Designing a minibinder for cytochrome C4

The target is cytochrome C4 from Pseudomonadota, an electron-carrying heme protein; the sequence here may cover just one domain.

Target sequence: MADTAASSPTPNPIPASGSQCLSCHGEDGRPALADVPIIAGQQPIYLANALRHYKNGQRTGGQALVMQEMVKDLTDKDIEELAKWFGEQK

The binder is a helical protein of 85 residues.

Starting design: NPARRDRENFREAMTYVRLARHGARDSRIPVRVKRVILRELLRVIKKLSKRNKRRIKRELRKIEPRVGRKFRRAFRRFMRRVERQ

Structure prediction before any mutation:
Amino acid sequence: MADTAASSPTPNPIPASGSQCLSCHGEDGRPALADVPIIAGQQPIYLANALRHYKNGQRTGGQALVMQEMVKDLTDKDIEELAKWFGEQK
Amino acid sequence: NPARRDRENFREAMTYVRLARHGARDSRIPVRVKRVILRELLRVIKKLSKRNKRRIKRELRKIEPRVGRKFRRAFRRFMRRVERQ
Repeated sequence: MADTAASSPTPNPIPASGSQCLSCHGEDGRPALADVPIIAGQQPIYLANALRHYKNGQRTGGQALVMQEMVKDLTDKDIEELAKWFGEQK
Repeated sequence: NPARRDRENFREAMTYVRLARHGARDSRIPVRVKRVILRELLRVIKKLSKRNKRRIKRELRKIEPRVGRKFRRAFRRFMRRVERQ
């Protein structure tokens, strides 16, 4: 038996539009930084609405401008896909 | 309460410091986002007491050697503005 491990690529990779999210939120939506929220497993409707609020400039706190810049180029389809993807993380 | 407000501002500044430290080495974060982090950090630094400004300056000096080559010039410009605060 080989170990081959052949490891397949990650079986459920983040959509390409979201690769930058992983820097702060962690590869699985569970960040190492205590002041970045865990978003793994949250309801997709909540996550999608939060992304829309950041993108549309509806402020929610002192770091909203950072998030707004991170998400400003996401389309509505990107937002739906990312919200689903993060909501599916354990 | 001015002392409480200063502590809250310091906590906010440290959130941006931790983001800047984290992003200093991470090329997945666009430079435009890194600039927003620094701009917002400077805004909060201006509100701090002298003592807390010195504490933040100390933290930022620890980050400076770790900044990636493509962002280093912008970070040095930011640091000059910070040191004048």

The site on the target includes helical residues S19, Q20, L22, S23, C24, L65, V66, E69, M70 and K72, and loop residues E27, L33, D35, V36, G62, Q63 and D73. The binder meets it with its first two helices and the loop joining them.

All structures and outcomes here come from models, and none has been checked by experiment. Each mutant is made from, and compared with, the current lead, initially the starting design. Residues belong to the binder unless marked as the target's.

Problem. In helix 1, E12 grazes target G62, while loop residue D26 hydrogen-bonds to target S23. What follows from E to V at position 12 with D to S at position 26?

Solution. Predicted affinity falls, so the starting design stays. V12 has no steady contact, S26 only brushes target S23, and R28 stops resting on that serine. A looser hold by the loop may be responsible.

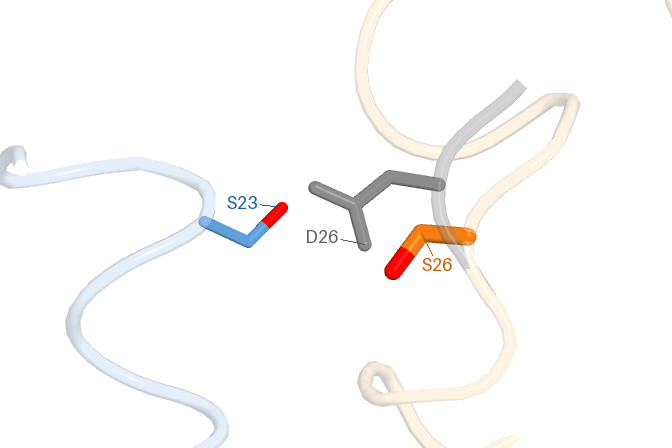
D to S at position 26 near target S23, with the old side chain gray, the new one orange and the target blue. Throughout, dashed lines are the polar contacts of just the one model drawn; the text goes by what most predictions agree on, which may be fewer bonds.

Problem. In helix 1, T15 lies against target D35 and Q63; Y16 hydrogen-bonds to the target's G62 backbone and contacts its Q63 and V66. How do T to V at position 15 and Y to F at position 16 fare?

Solution. The pair is predicted to be beneficial and becomes the current lead. V15 keeps the same partners, F16 rests on target G62 and Q63, and E40 also reaches that glycine. Each swap removes a hydroxyl, which may make burial easier despite the lost hydrogen bond.

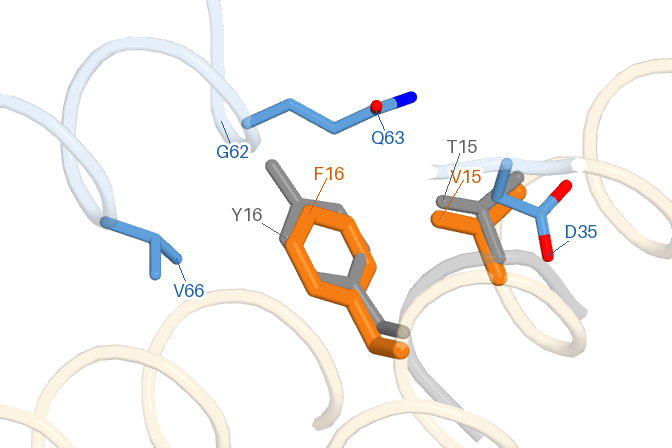
T to V at position 15 and Y to F at position 16, with target D35, G62, Q63 and V66.

Problem. Neither E8 in helix 1 nor L41 in helix 2 steadily touches the target. What about E to R at position 8 with L to V at position 41?

Solution. The change is predicted to be neutral and is not kept. E40 slips off target L65, but both new side chains remain outside the interface, which probably explains the tolerance.

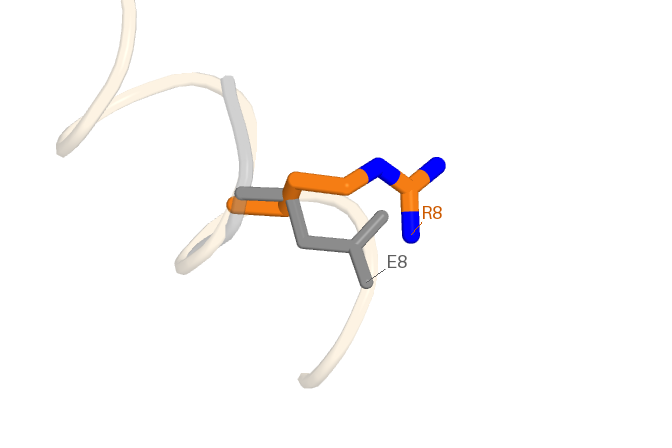
E to R at position 8, with no target residue near enough to draw.

Problem. G23 in helix 1 and R76 in helix 4 also lack steady target contacts. What happens with G to N at position 23 and R to L at position 76?

Solution. Predicted affinity rises, making this mutant the current lead. N23 hydrogen-bonds to target S23, L76 makes no contact, and H22 leaves target C24. The new bond could help, as could replacing a flexible glycine in a helix, but neither swap is tested alone.

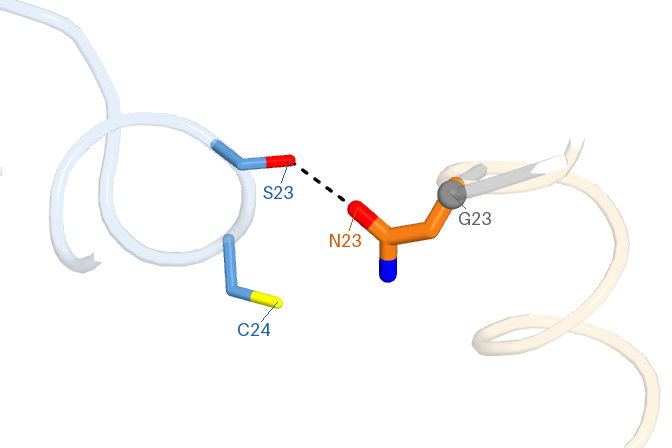
G to N at position 23, with target S23 and C24.

Problem. Loop residue I29 contacts target S23 and M70. In helix 2, R32 forms salt bridges with target E69 and D73 and lies against the like-charged target K72. Consider I to T at position 29 with R to E at position 32: what results?

Solution. These swaps are predicted to be deleterious and are dropped. T29 hydrogen-bonds to target S23 but leaves the methionine, and E32 merely rests on target E69. Placing a negative charge where two salt bridges stood is a likely cost.

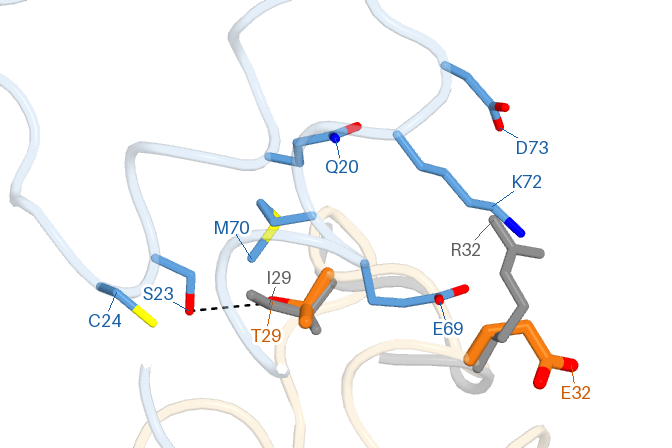
I to T at position 29 and R to E at position 32, with target S23, E69, M70 and D73.

Problem. V15 sits against target D35 and Q63, and E40 in helix 2 against target G62 and L65. How does the lead respond to V to L at position 15 and E to A at position 40?

Solution. Predicted affinity falls sharply, and the lead stands. L15 keeps both partners, A40 only skims target G62 and V66, and R28 loses target L22. Alanine may be too short to cover target L65, or leucine may fit awkwardly.

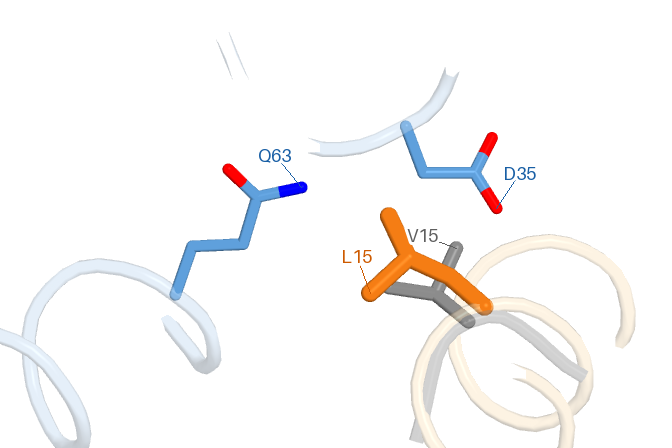
V to L at position 15, with target D35 and Q63.

Problem. In the loop, R28 contacts target L22 and S23 and forms a salt bridge with target E27; P30 grazes target Q20. What comes of R to Y at position 28 with P to H at position 30?

Solution. The mutant is set aside because predicted affinity falls. H30 makes a backbone hydrogen bond to target Q20, but Y28 scarcely reaches that residue, and D26 loses its bond to target S23. The missing salt bridge plausibly contributes.

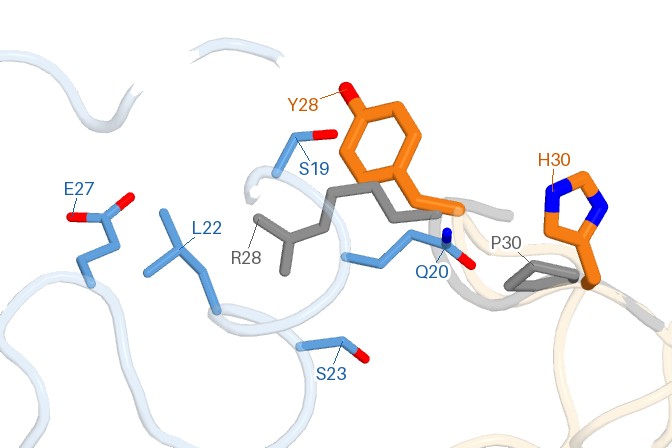
R to Y at position 28 and P to H at position 30, with target Q20, L22, S23 and E27.

Problem. R18 in helix 1 forms a salt bridge with target D35, and V36 in helix 2 nestles against target L65, V66 and E69. What is the effect of R to K at position 18 and V to L at position 36?

Solution. It is predicted to be deleterious, so neither swap is kept. Both new residues retain their partners, yet R32 loses target K72 and E40 loses target L65. The larger leucine may nudge helix 2 outward, though lysine could also make a poorer bridge.

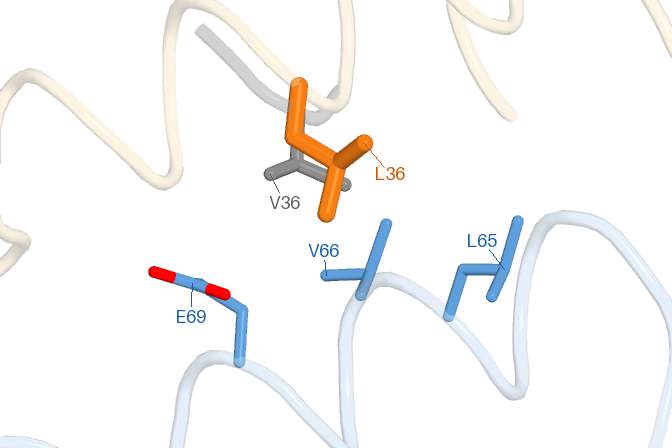
V to L at position 36, with target L65, V66 and E69.

Problem. I29 touches target S23 and M70, and P30 brushes target Q20. Where do I to L at position 29 and P to K at position 30 leave the design?

Solution. Predicted affinity holds about level, and the lead is unchanged. L29 keeps only the methionine, while K30 lies against target Q20 and makes a backbone hydrogen bond to it. F16 leaves target G62. Gains and losses may cancel.

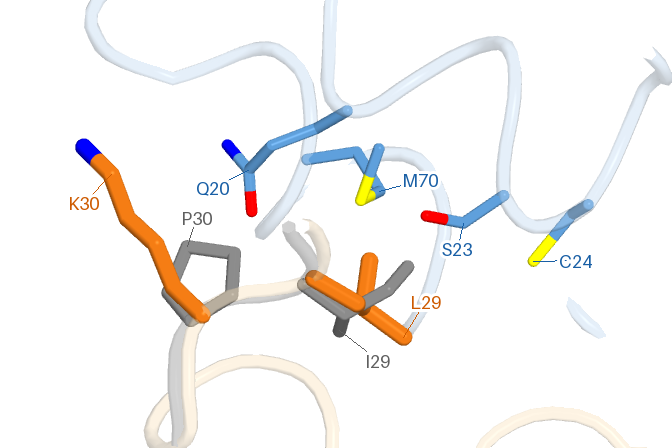
I to L at position 29 and P to K at position 30, with target Q20, S23, C24 and M70.

Problem. K34 and L41, both in helix 2, have no steady target partners. What do K to F at position 34 and L to A at position 41 bring?

Solution. Together they are predicted to be beneficial, and this mutant becomes the current lead. Neither new residue engages the target. R28 trades target L22 for Q20 and gains a backbone hydrogen bond to target S23, while N23 and D26 lose their bonds to it. Any benefit seems indirect, perhaps through the binder's own packing.

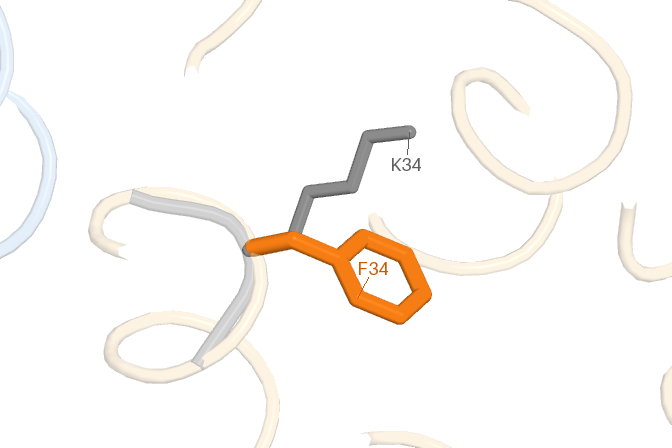
K to F at position 34, with no target residue within drawing range.

Problem. F16 now rests on target Q63 and V66, and loop residue S27 hydrogen-bonds to target S23. How do F to L at position 16 and S to A at position 27 perform?

Solution. Predicted affinity falls, leaving the lead in place. L16 makes only glancing contacts and A27 no steady ones. N23 regains its hydrogen bond, but L19 leaves target Q63 and R28 lets go of target Q20 and S23. Losing either the broad ring or the hydroxyl could matter.

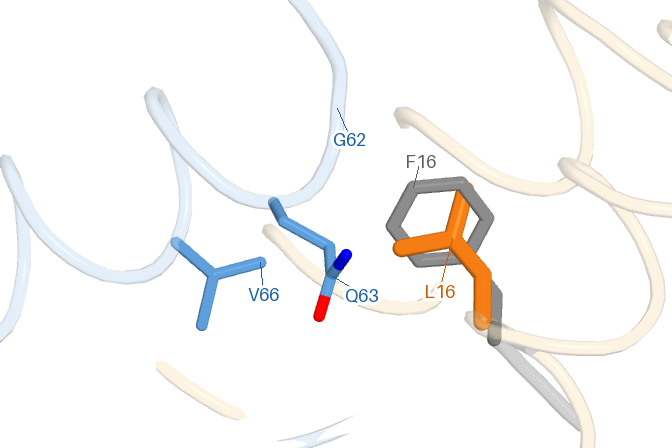
F to L at position 16, with target G62, Q63 and V66.

Problem. F16 covers target Q63 and V66, and R18 pairs with target D35. What if F to L at position 16 accompanies R to E at position 18?

Solution. This combination is predicted to be deleterious and is discarded. L16 just brushes target V66, L19 again leaves target Q63, and E18 only grazes target L33. Glutamate cannot pair with aspartate, and leucine's repeated poor contact suggests that the ring fits better.

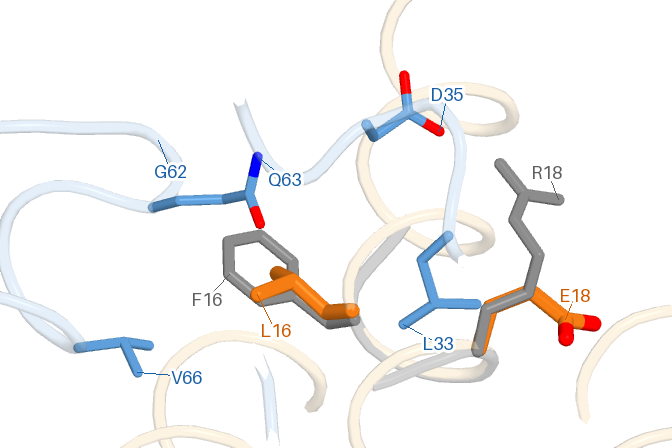
F to L at position 16 and R to E at position 18, with target L33, D35, Q63 and V66.

Problem. N23 now lightly touches target S23 and C24, and P30 lies against target Q20. What follows from N to G at position 23 with P to K at position 30?

Solution. Predicted affinity falls steeply, so the lead remains. G23 has no steady contact, and R28 loses its backbone bond, although K30 gains a backbone bond to target Q20 and a salt bridge with target D73. Since K30 was tolerated in an earlier pairing, suspicion falls on glycine loosening helix 1, without proof.

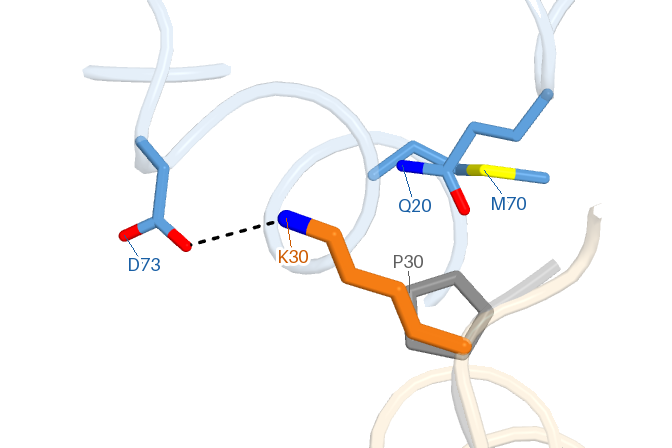
P to K at position 30, with target Q20, M70 and D73.

Problem. I29 rests on target M70, and R32 bridges target E69 and D73. How does a mutant with I to Q at position 29 and R to H at position 32 compare?

Solution. It is predicted to be strongly deleterious and is not adopted. Q29 only skims target S23, C24 and M70. H32 hydrogen-bonds to target E69, but both salt bridges vanish. Short, mostly uncharged histidine probably serves this acidic patch poorly, and polar glutamine may suit methionine less.

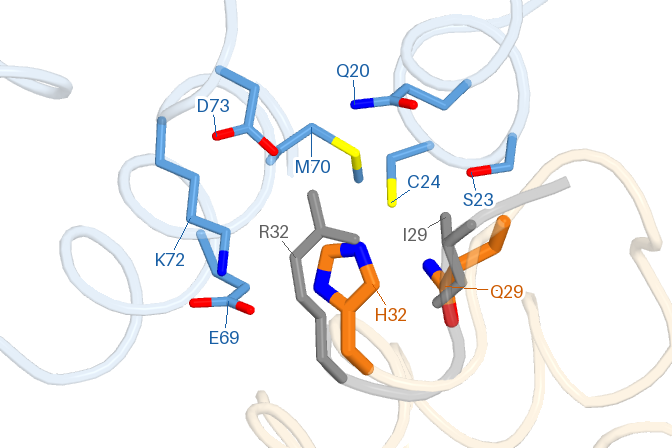
I to Q at position 29 and R to H at position 32, with target E69, M70, K72 and D73.

Problem. R18 pairs with target D35, and P30 contacts target Q20. What results from R to F at position 18 with P to H at position 30?

Solution. A large fall in predicted affinity leaves the lead as it is. F18 finds no steady partner, while H30 makes a backbone bond to target Q20. N23 and D26 bond to target S23 as R28 loses its bond there. The absent salt bridge and a loop without proline's rigidity are both plausible causes.

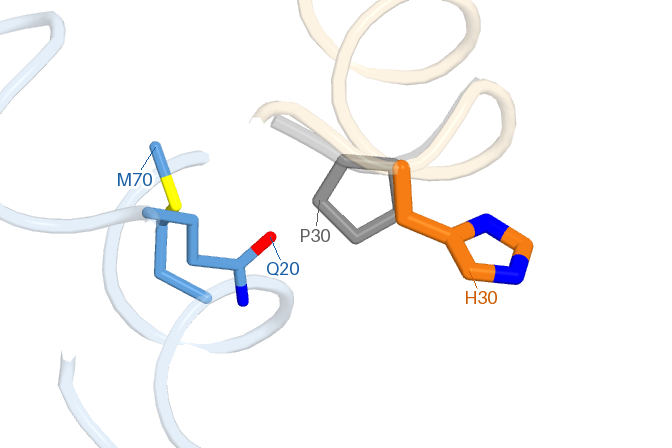
P to H at position 30, with target Q20 and M70.

Problem. F16 contacts target Q63 and V66, and V36 contacts target L65, V66 and E69. What about F to Y at position 16 with V to P at position 36?

Solution. Predicted affinity falls a long way, and the swaps are dropped. Y16 recovers the bond to the target's G62 backbone, but P36 keeps only target E69, and I29 leaves target M70. Proline probably distorts helix 2, though the restored hydroxyl may cost something too.

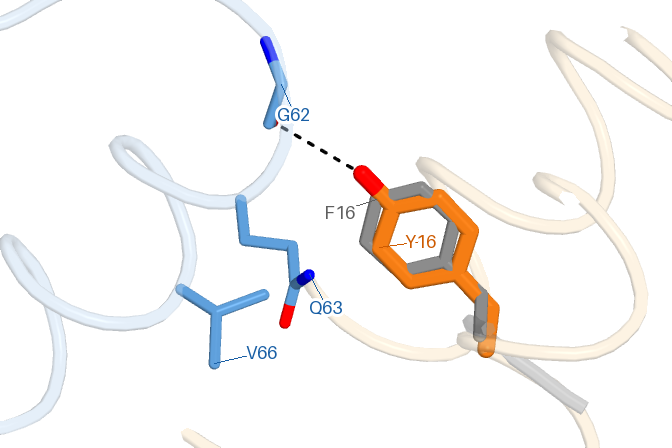
F to Y at position 16, with target G62, Q63 and V66.

Problem. S27 hydrogen-bonds to target S23, and V33 in helix 2 lies against target E69 and M70. How do S to Y at position 27 and V to T at position 33 turn out?

Solution. They are predicted to be highly deleterious, so the lead carries on. Y27 leans on target S23 without bonding, T33 retains only target M70, and R28 loses target Q20 and S23. Tyrosine may crowd the loop, while threonine brings a hydroxyl to a greasy contact.

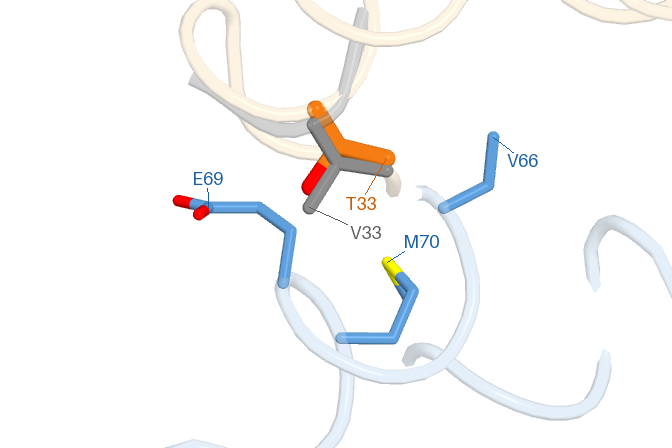
V to T at position 33, with target V66, E69 and M70.

Problem. V36 meets target L65, V66 and E69, and its neighbor I37 also meets target V66. What happens with V to I at position 36 and I to D at position 37?

Solution. Predicted affinity falls heavily, and the mutant is not kept. Its placement on the target is too uncertain for contacts to be read. Burying aspartate's charge against valine is a likely penalty, though the larger I36 may contribute.

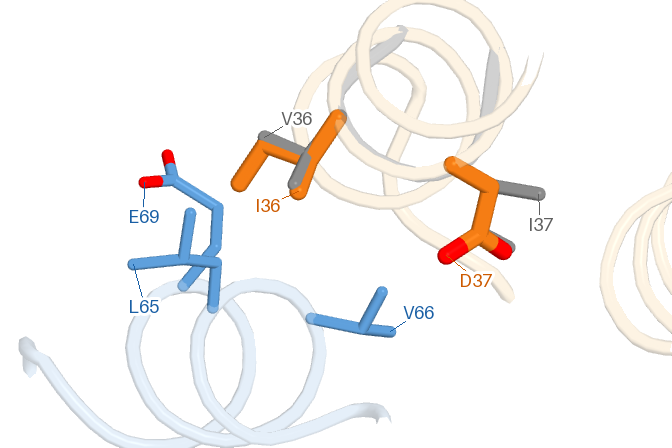
V to I at position 36 and I to D at position 37, overlaid on the earlier pose with target L65, V66 and E69.

The best design overall is the current lead, carrying V15, F16, N23, F34, A41 and L76. Its interface is modelled with confidence, and it is predicted to bind far better than the starting design.

Final design: NPARRDRENFREAMVFVRLARHNARDSRIPVRVFRVILREALRVIKKLSKRNKRRIKRELRKIEPRVGRKFRRAFLRFMRRVERQ

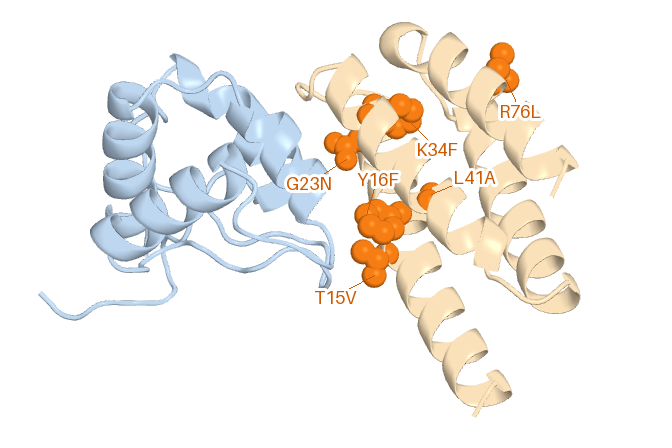
The final complex, with the target pale blue, the binder pale orange and side chains changed from the start as orange spheres.

What does this target want? Because the swaps come in pairs, individual preferences are inferences. The predictions favor a largely nonpolar center: V15 and F16 around target Q63, and I29, V33, V36 and I37 over target L65, V66 and M70, with the long side chain of E40 alongside. Around it they favor arginines facing acids: R18 at target D35, R28 at target E27, and R32 at target E69 and D73.

Near target Q20 and S23, the predictions favor keeping a small hydrogen-bonding residue at position 27, proline at position 30, and asparagine over glycine at position 23. They disfavor removing or reversing the positive charges, shrinking positions 16 or 40, enlarging position 36, and putting polar groups or proline into the nonpolar face of helix 2.